The target is nucleoside 2-deoxyribosyltransferase from Alphaproteobacteria.

Target sequence: MRIYLSGPISGASCEEIADWRMQAAAMLPAGVDVYDPASSPYDAELASDVPKTPSAALARLMHGRLVVDRNKHIIQSSDVMLANFLHSDRASIGSIGEIFWANAFRIPIVIVREQSGNVHDHAMLNAIASVVTSSLEGGCEAALNILGTDARVGGHG

Starting nanobody, numbered sequentially along the chain: DVQLVESGGGLVQPGGSLRLSCAYSGSTSTLLAMDWYRQAPGKERELVAGIPAVFPDSADSTNYADSVKGRFTISRDSAKNTVYLQMNSLKPEDTAVYYCNARYWDGFRTYNYWGQGTQVTVSS

Structure prediction before any mutation:
């Protein structure tokens, strides 16, 4: 069973991007595979020394498209999306796009955000979410409930 | 690769105690948590207890299955790379193979490493 982690990366520090994702991964039990493409080694590989075979210009043009196609594929193979917007004061176009892919693929979506004042508190997102929660722990619990597992949020954050 | 070795299983009478140990090797990936699971014959593997390895001051908490809460205690000695399960007031229902699990994060996904298991038998 696979949970896909979605959330803002633009305007956040590397530590902020990785911190909640690592906390979520730590809370989820061993029987659940957690995917976080925001920190993907594949993206680092594409951004590093381009293999001598392809031109650097072509690799840069294809980088964004490759990320989009990869993430769409991983989402399509996932069982639940956990979208975390806690502490986000800017709309995340990337995460919103991923949510609508999950909706189109009929993948349940758990949204984690503050009860009020979050820019992602939007009628369209509220309408397609299976659950909206106000804590990361609550989001992980909701994702496990959707997967039909009785395992508690384990592994701790 | 991470390797895990459980020990401390055996035969014990109801009401007895055992202490399980799991020695783990290091990794370049981030250790997220150490867990004990158990599997009775014909049943699915279930979480018994878990202890986090990250965020120990702010988000650190142990977790127990309801059936063992108050009887079992998980602990970790990071200096020895060992996790323990102290099992008190043992019941016949606790009879199972006990597995150690280490959950790692490589920056992209979670990875789980399992020991071979140690048998615990509680019988009168």
């Amino acid at each position: 069973m696979r949970i896909y982690l979605s959330g803002p990366i633009s305007g956040a520090s590397c530590e902020e991007i990785a911190d909640w994702r690592m906390q979520a991964a730590a809370m989820l039990p061993a029987g659940v595979d957690v995917y976080d493409p925001a920190s993907s080694p594949y993206d680092a590989e594409l951004a590093s020394d381009v293999p001598k075979t392809p031109s650097a210009a072509l690799a840069r043009l294809m980088h964004g498209r490759l990320v989009v196609d990869r993430n769409k594929h991983i989402i399509q193979s996932s069982d639940v999306m956990l979208a975390n917007f806690l502490h986000s004061d800017r709309a995340s176009i990337g995460s919103i796009g991923e949510i609508f892919w999950a909706n189109a693929f009929r993948i349940p979506i758990v949204i984690v955000r503050e009860q009020s004042g979050n820019v992602h508190d939007h009628a369209m997102l509220n309408a397609i979410a299976s659950v909206v929660t106000s804590s990361l722990e609550g989001g992980c619990e909701a994702a496990l409930n959707i997967l039909g597992t009785d395992a508690r949020v384990g592994g701790h954050g | 690769d991470v390797q895990l070795v459980e020990s401390g299983g055996g035969l014990v009478q109801p009401g007895g105690s055992l202490r399980l140990s799991c020695a783990y090797s290091g990794s370049t990936s981030t250790l997220l948590a150490m867990d004990w699971y158990r599997q009775a014959p014909g049943k699915e593997r279930e979480l018994v207890a878990g202890i986090p390895a990250v965020f120990p001051d702010s988000a650190d908490s142990t977790n127990y299955a309801d059936s063992v809460k108050g009887r079992f205690t998980i602990s970790r000695d990071s200096a020895k790379n060992t996790v323990y399960l102290q099992m008190n007031s043992l019941k016949p229902e606790d009879t199972a193979v006990y597995y150690c699990n280490a959950r790692y994060w490589d920056g992209f996904r979670t990875y789980n490493y399992w020991g071979q298991g140690t048998q615990v038998t509680v019988s009168s």

All structures and binding outcomes here are computational predictions, and none has been measured.

Problem: What does R109I do in the binder's CDR3?

Solution: It brings a predicted loss. R109 packs against target Y35 and hydrogen-bonds to it, a bond that an isoleucine side chain cannot make. The variant has no reliable pose, so its own contacts are unknown.

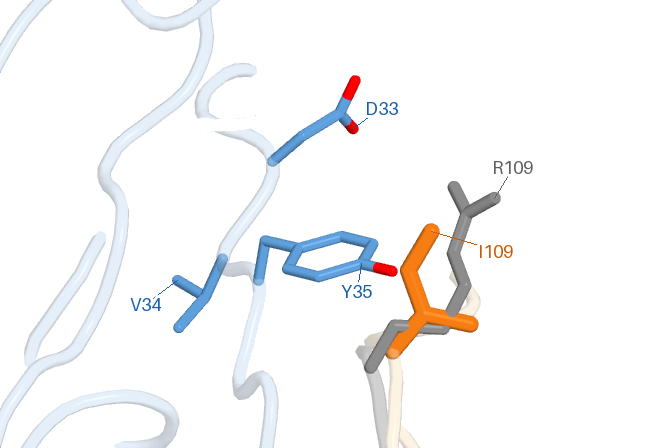
R109I beside target D33, V34 and Y35, with the old side chain gray, the new one orange and target residues blue. Dashes in these pictures mark polar contacts in a single prediction; the description keeps to bonds found in a majority of the models.

Problem: How does D35L+T110S, in CDR1 and CDR3, compare with the parent?

Solution: The pair is a predicted loss. Binder D35 has no steady contact, while T110 pairs with the target strand at V34 and packs against A25 and V34. Serine lacks threonine's methyl group and favors strands less, but either mutation could be responsible.

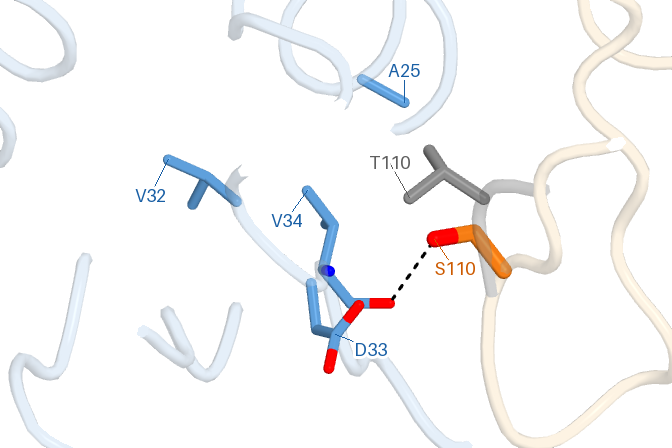
T110S with target A25, V32, D33 and V34.

Problem: What follows from L32T+P52I, in CDR1 and CDR2?

Solution: A predicted loss follows. Binder L32 rests on M22, A25 and A26 of a target helix, and P52 meets target H156. Smaller, more polar threonine may cover that nonpolar helix face poorly, though this step cannot separate the mutations.

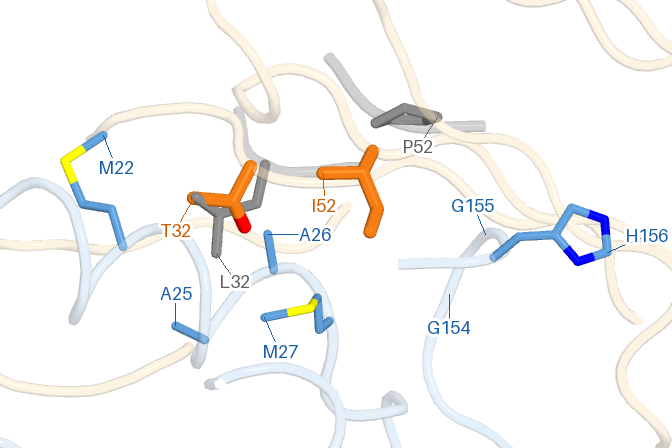
L32T+P52I near target M22, A25, A26 and H156.

Problem: How does V54N+F108S, in CDR2 and CDR3, fare?

Solution: The prediction is a loss. V54 only grazes the target, but F108 packs against target Y35, P37 and S40 and pairs its backbone with D36. Removing that ring is a plausible cause, although V54N may contribute.

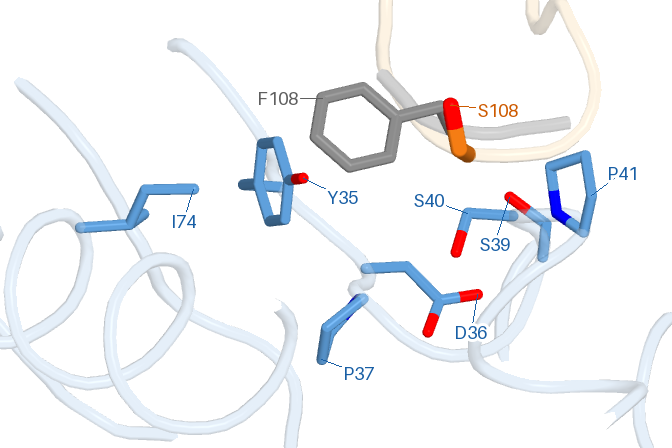
F108S with target Y35, D36, P37 and S40.

Problem: What happens with V54G+F55Y in CDR2?

Solution: Predicted binding shows a loss. F55 lies against target M22, Q23 and G157. Tyrosine adds a hydroxyl that may be awkward to bury, and glycine may loosen the loop, but no dependable pose confirms either idea.

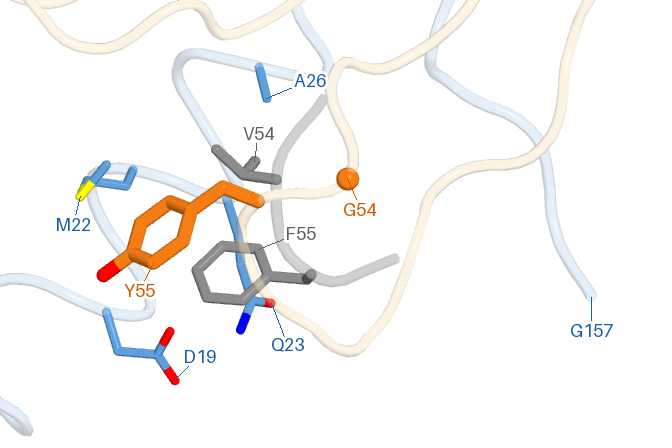
V54G+F55Y near target M22, Q23, A26 and G157.

Problem: What is the effect of F55Y+W105F, spanning CDR2 and CDR3?

Solution: This step gives a predicted loss. W105 spans target M22, A25 and D36, a surface phenylalanine may cover less fully. F55Y is shared with the previous step, yet neither step tests it alone.

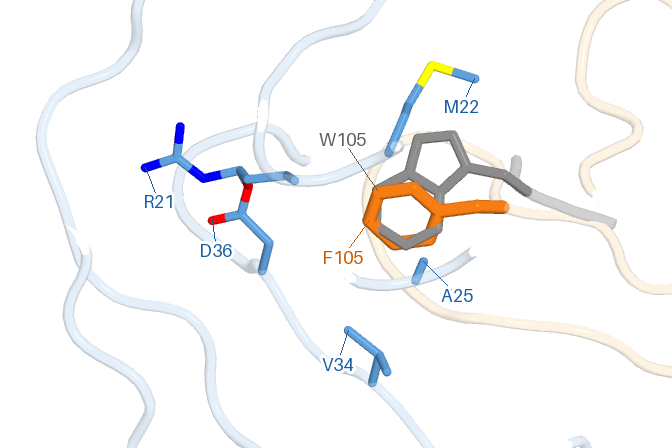
W105F with target M22, A25, V34 and D36.

Problem: Where does I51M+T110Y, in CDR2 and CDR3, leave the design?

Solution: It ends with a predicted loss. I51 merely brushes target H156, whereas T110 sits close against the V34 strand, where tyrosine may be too bulky. Both smaller and larger replacements for T110 have now lost, each alongside another mutation.

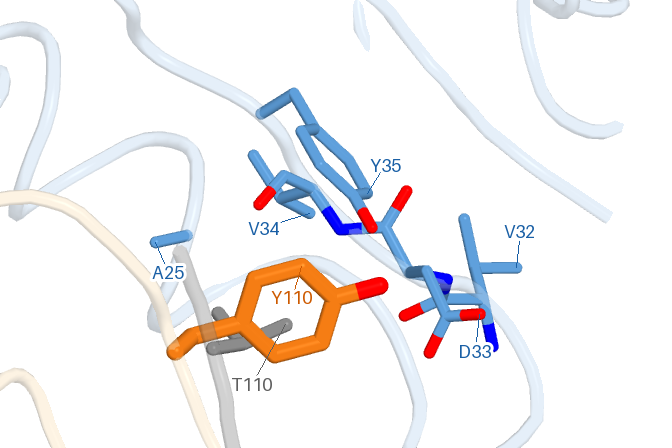
T110Y laid onto the parent's pose, near target A25, V34 and Y35.

Problem: What does R103F do in CDR3?

Solution: The result is a predicted loss. R103 hydrogen-bonds to the target backbone at A26 and L28, where the helix gives way to a loop, and packs on P29. Phenylalanine has no side-chain donors for those carbonyls, which probably explains it.

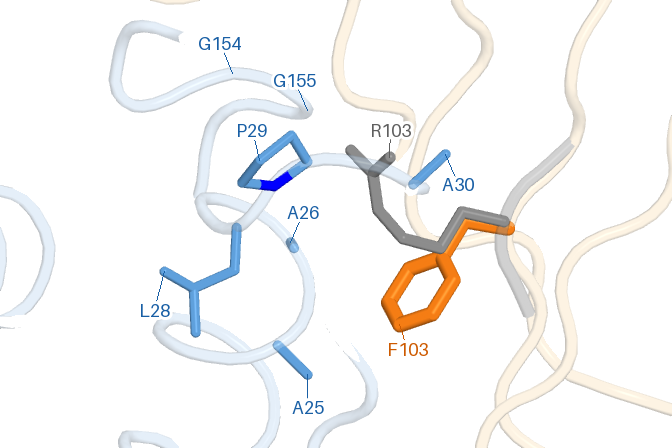
R103F laid onto the parent's pose, near target A26, L28 and P29.

Problem: How does N112D, in CDR3, compare with the parent?

Solution: It earns a predicted gain and becomes the parent. Aspartate keeps the packing on target A30, while the hydrogen bond moves from the backbone of A30 to that of G31. R103 trades its bond to target A26 for one to V32, and binder K69 no longer sits near the like-charged target R152. These shifts may outweigh placing D112 near negative target D33.

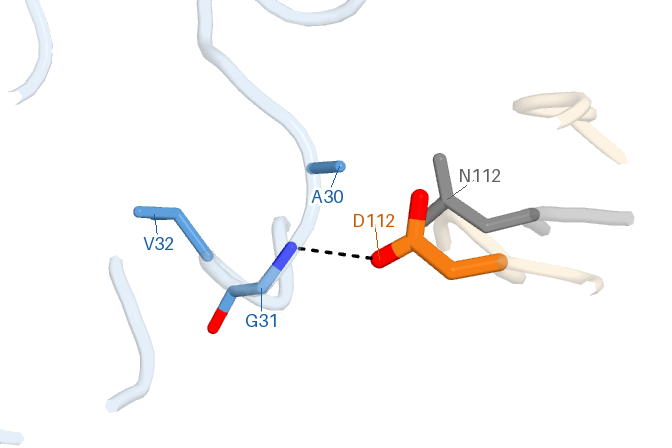
N112D with target A30, G31 and V32.

Problem: What comes of W105G in CDR3?

Solution: A large predicted loss results. In this parent, W105 packs against target M22, A25, V34 and D36, bridging helix and strand. Glycine removes the whole side chain, probably leaving a gap and a floppier loop.

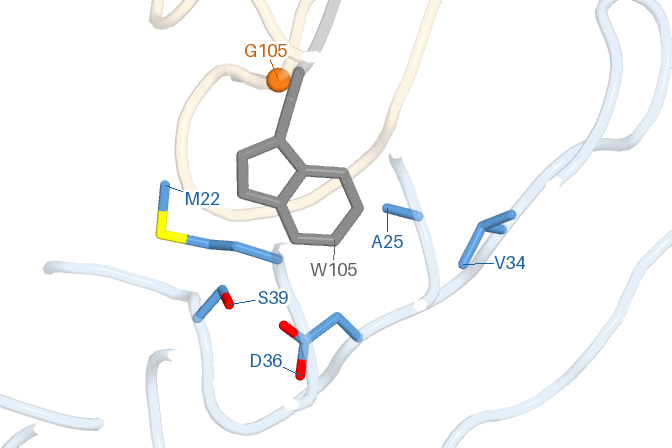
W105G with target M22, A25, V34 and D36.

Problem: How does G107R+F108L, in CDR3, turn out?

Solution: It is a predicted loss. G107 skims target D36, S39 and S40, and F108 now nestles among target Y35, P37, R70 and I74. Arginine may crowd the loop, or leucine may fill the ring's space poorly.

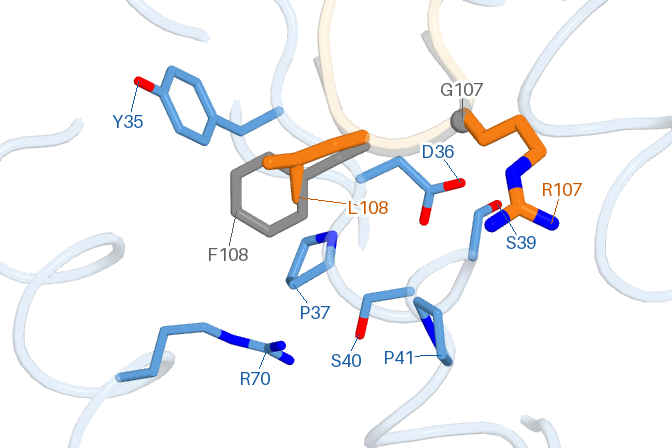
G107R+F108L near target Y35, D36, P37, S40 and R70.

Problem: What does R103F do with D112 in place?

Solution: Here the predicted loss is large. R103 in this parent bonds to the target backbone at A25, L28, P29 and V32. The ring can replace none of these bonds, and the fuller network may explain the steeper drop.

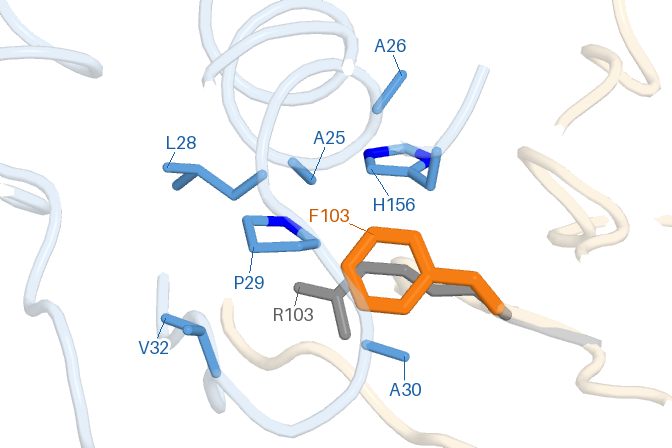
R103F laid onto the parent's pose, near target A25, L28, P29 and V32.

Problem: What is the outcome of N101W+D112F in CDR3?

Solution: The pair suffers a large predicted loss. N101 lightly touches target A30, while D112 packs there and bonds to the G31 backbone. Phenylalanine forfeits that bond, and two big rings may not fit beside this loop.

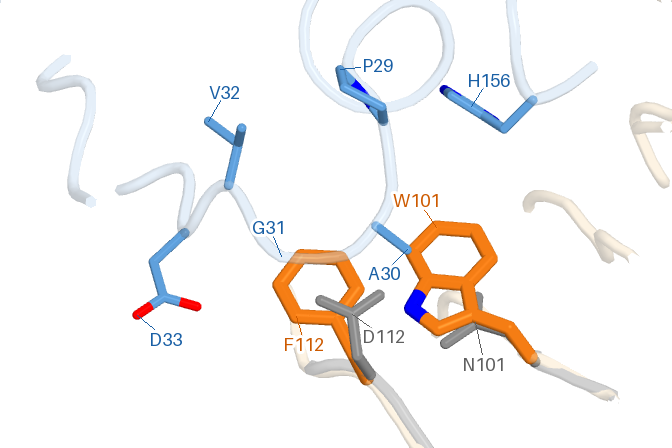
N101W+D112F laid onto the parent's pose, near target P29, A30 and G31.

Problem: How does F55W+R103Y, in CDR2 and CDR3, perform?

Solution: The prediction is a large loss. F55 packs against target D19, M22 and Q23, where tryptophan needs more room. At 103, a single hydroxyl is unlikely to reproduce arginine's backbone bonds, though the blame cannot be divided.

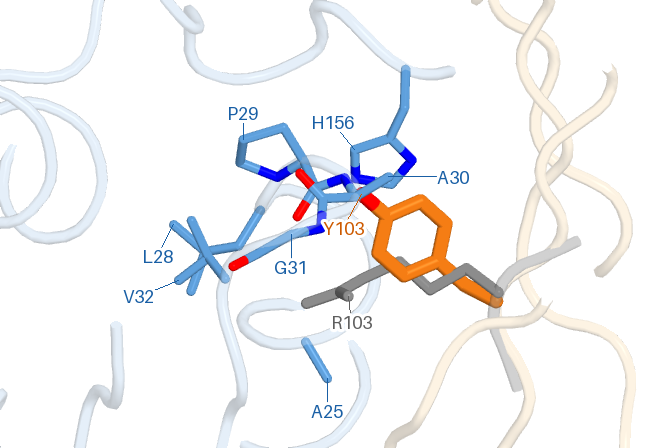
R103Y laid onto the parent's pose, near target A25, L28, P29 and V32.

Problem: What does A53L+N101S, in CDR2 and CDR3, bring?

Solution: It brings a large predicted gain and becomes the parent. Position 53 has no steady target contact before or after, and 101 still only grazes target A30, so direct contacts do not explain it. Elsewhere, V54 gains packing on target Q23, F55 exchanges target M22 for M27, and R103 stops packing on target P29. The loops may settle differently, but neither mutation can be credited alone.

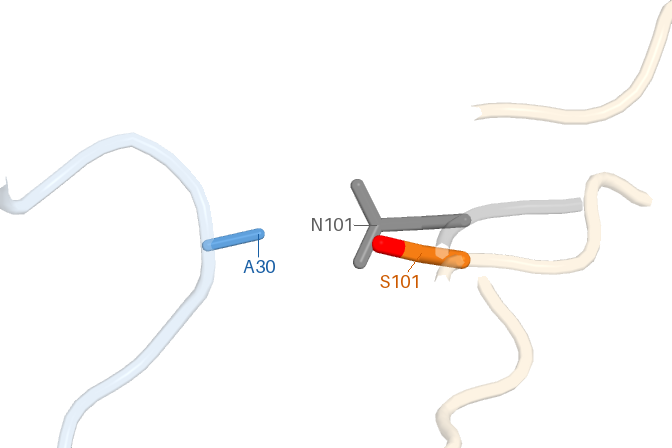
N101S beside target A30.

Problem: What happens with P52I+F55T in CDR2?

Solution: This predicted gain makes it the parent. P52 hardly reaches target A26, whereas I52 packs against A26, M27 and R152. T55 gives up F55's packing on target Q23 and M27, and binder P56 moves onto Q23. The branched, nonpolar isoleucine plausibly takes over coverage of the helix. P52I lost earlier alongside L32T, so its partner or the parent seems to matter.

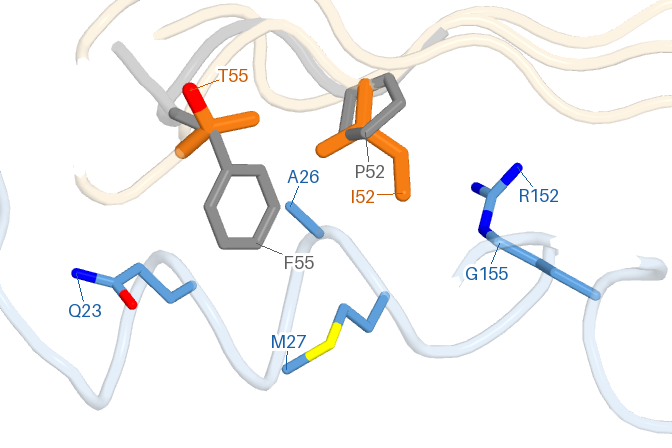
P52I+F55T near target Q23, A26, M27 and R152.

Problem: How does R103L, in CDR3, compare with the parent?

Solution: A large loss is predicted. Leucine cannot make R103's bonds to the target backbone at A25, L28, P29 and V32, and no trustworthy pose emerges. An aliphatic replacement thus joins the aromatic ones in losing, which points to a need for hydrogen-bond donors.

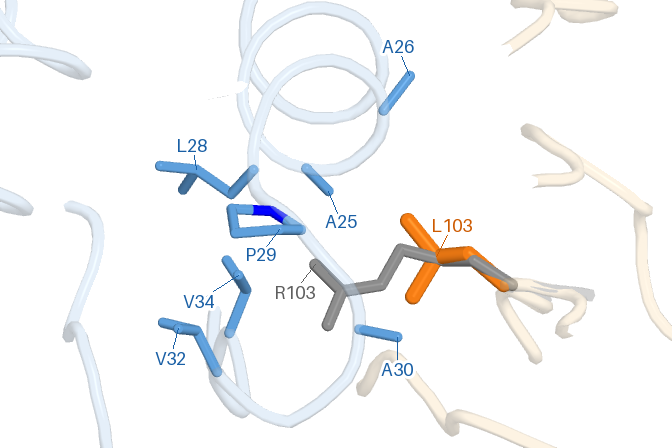
R103L laid onto the parent's pose, near target A25, L28, P29 and V32.

The best design carries P52I+A53L+F55T+N101S+N112D, with a confidently modelled interface and a large predicted gain over the start.

Final sequence: DVQLVESGGGLVQPGGSLRLSCAYSGSTSTLLAMDWYRQAPGKERELVAGIILVTPDSADSTNYADSVKGRFTISRDSAKNTVYLQMNSLKPEDTAVYYCSARYWDGFRTYDYWGQGTQVTVSS

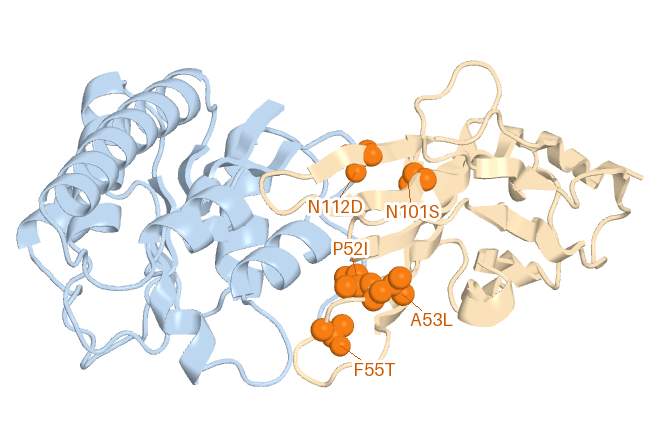
The final complex, with the target pale blue, the binder pale orange and side chains that differ from the start as orange spheres.

The predictions favor a binder anchored by CDR3. Single mutations give the clearest support to R103 for bonding to the target backbone from A25 to V32, W105 for bridging the target's M22 helix and V34 strand, and R109 for engaging target Y35 and, in the final model, D33. Aspartate is preferred to asparagine at 112, beside target A30 and G31. Paired mutations suggest, less firmly, keeping the F108 ring against target Y35, P37, R70 and I74, and compact T110 along the strand.

On the target helix, the models favor nonpolar coverage from binder L32, I52 and V54, with L53, T55 and S101 supported only in combination. In the final model, binder D35 also forms a salt bridge with target R152. The predictions argue against replacing the arginines at 103 and 109 with nonpolar residues, stripping the rings from 105 or 108, and crowding 101, 110 or 112 with bulky aromatics.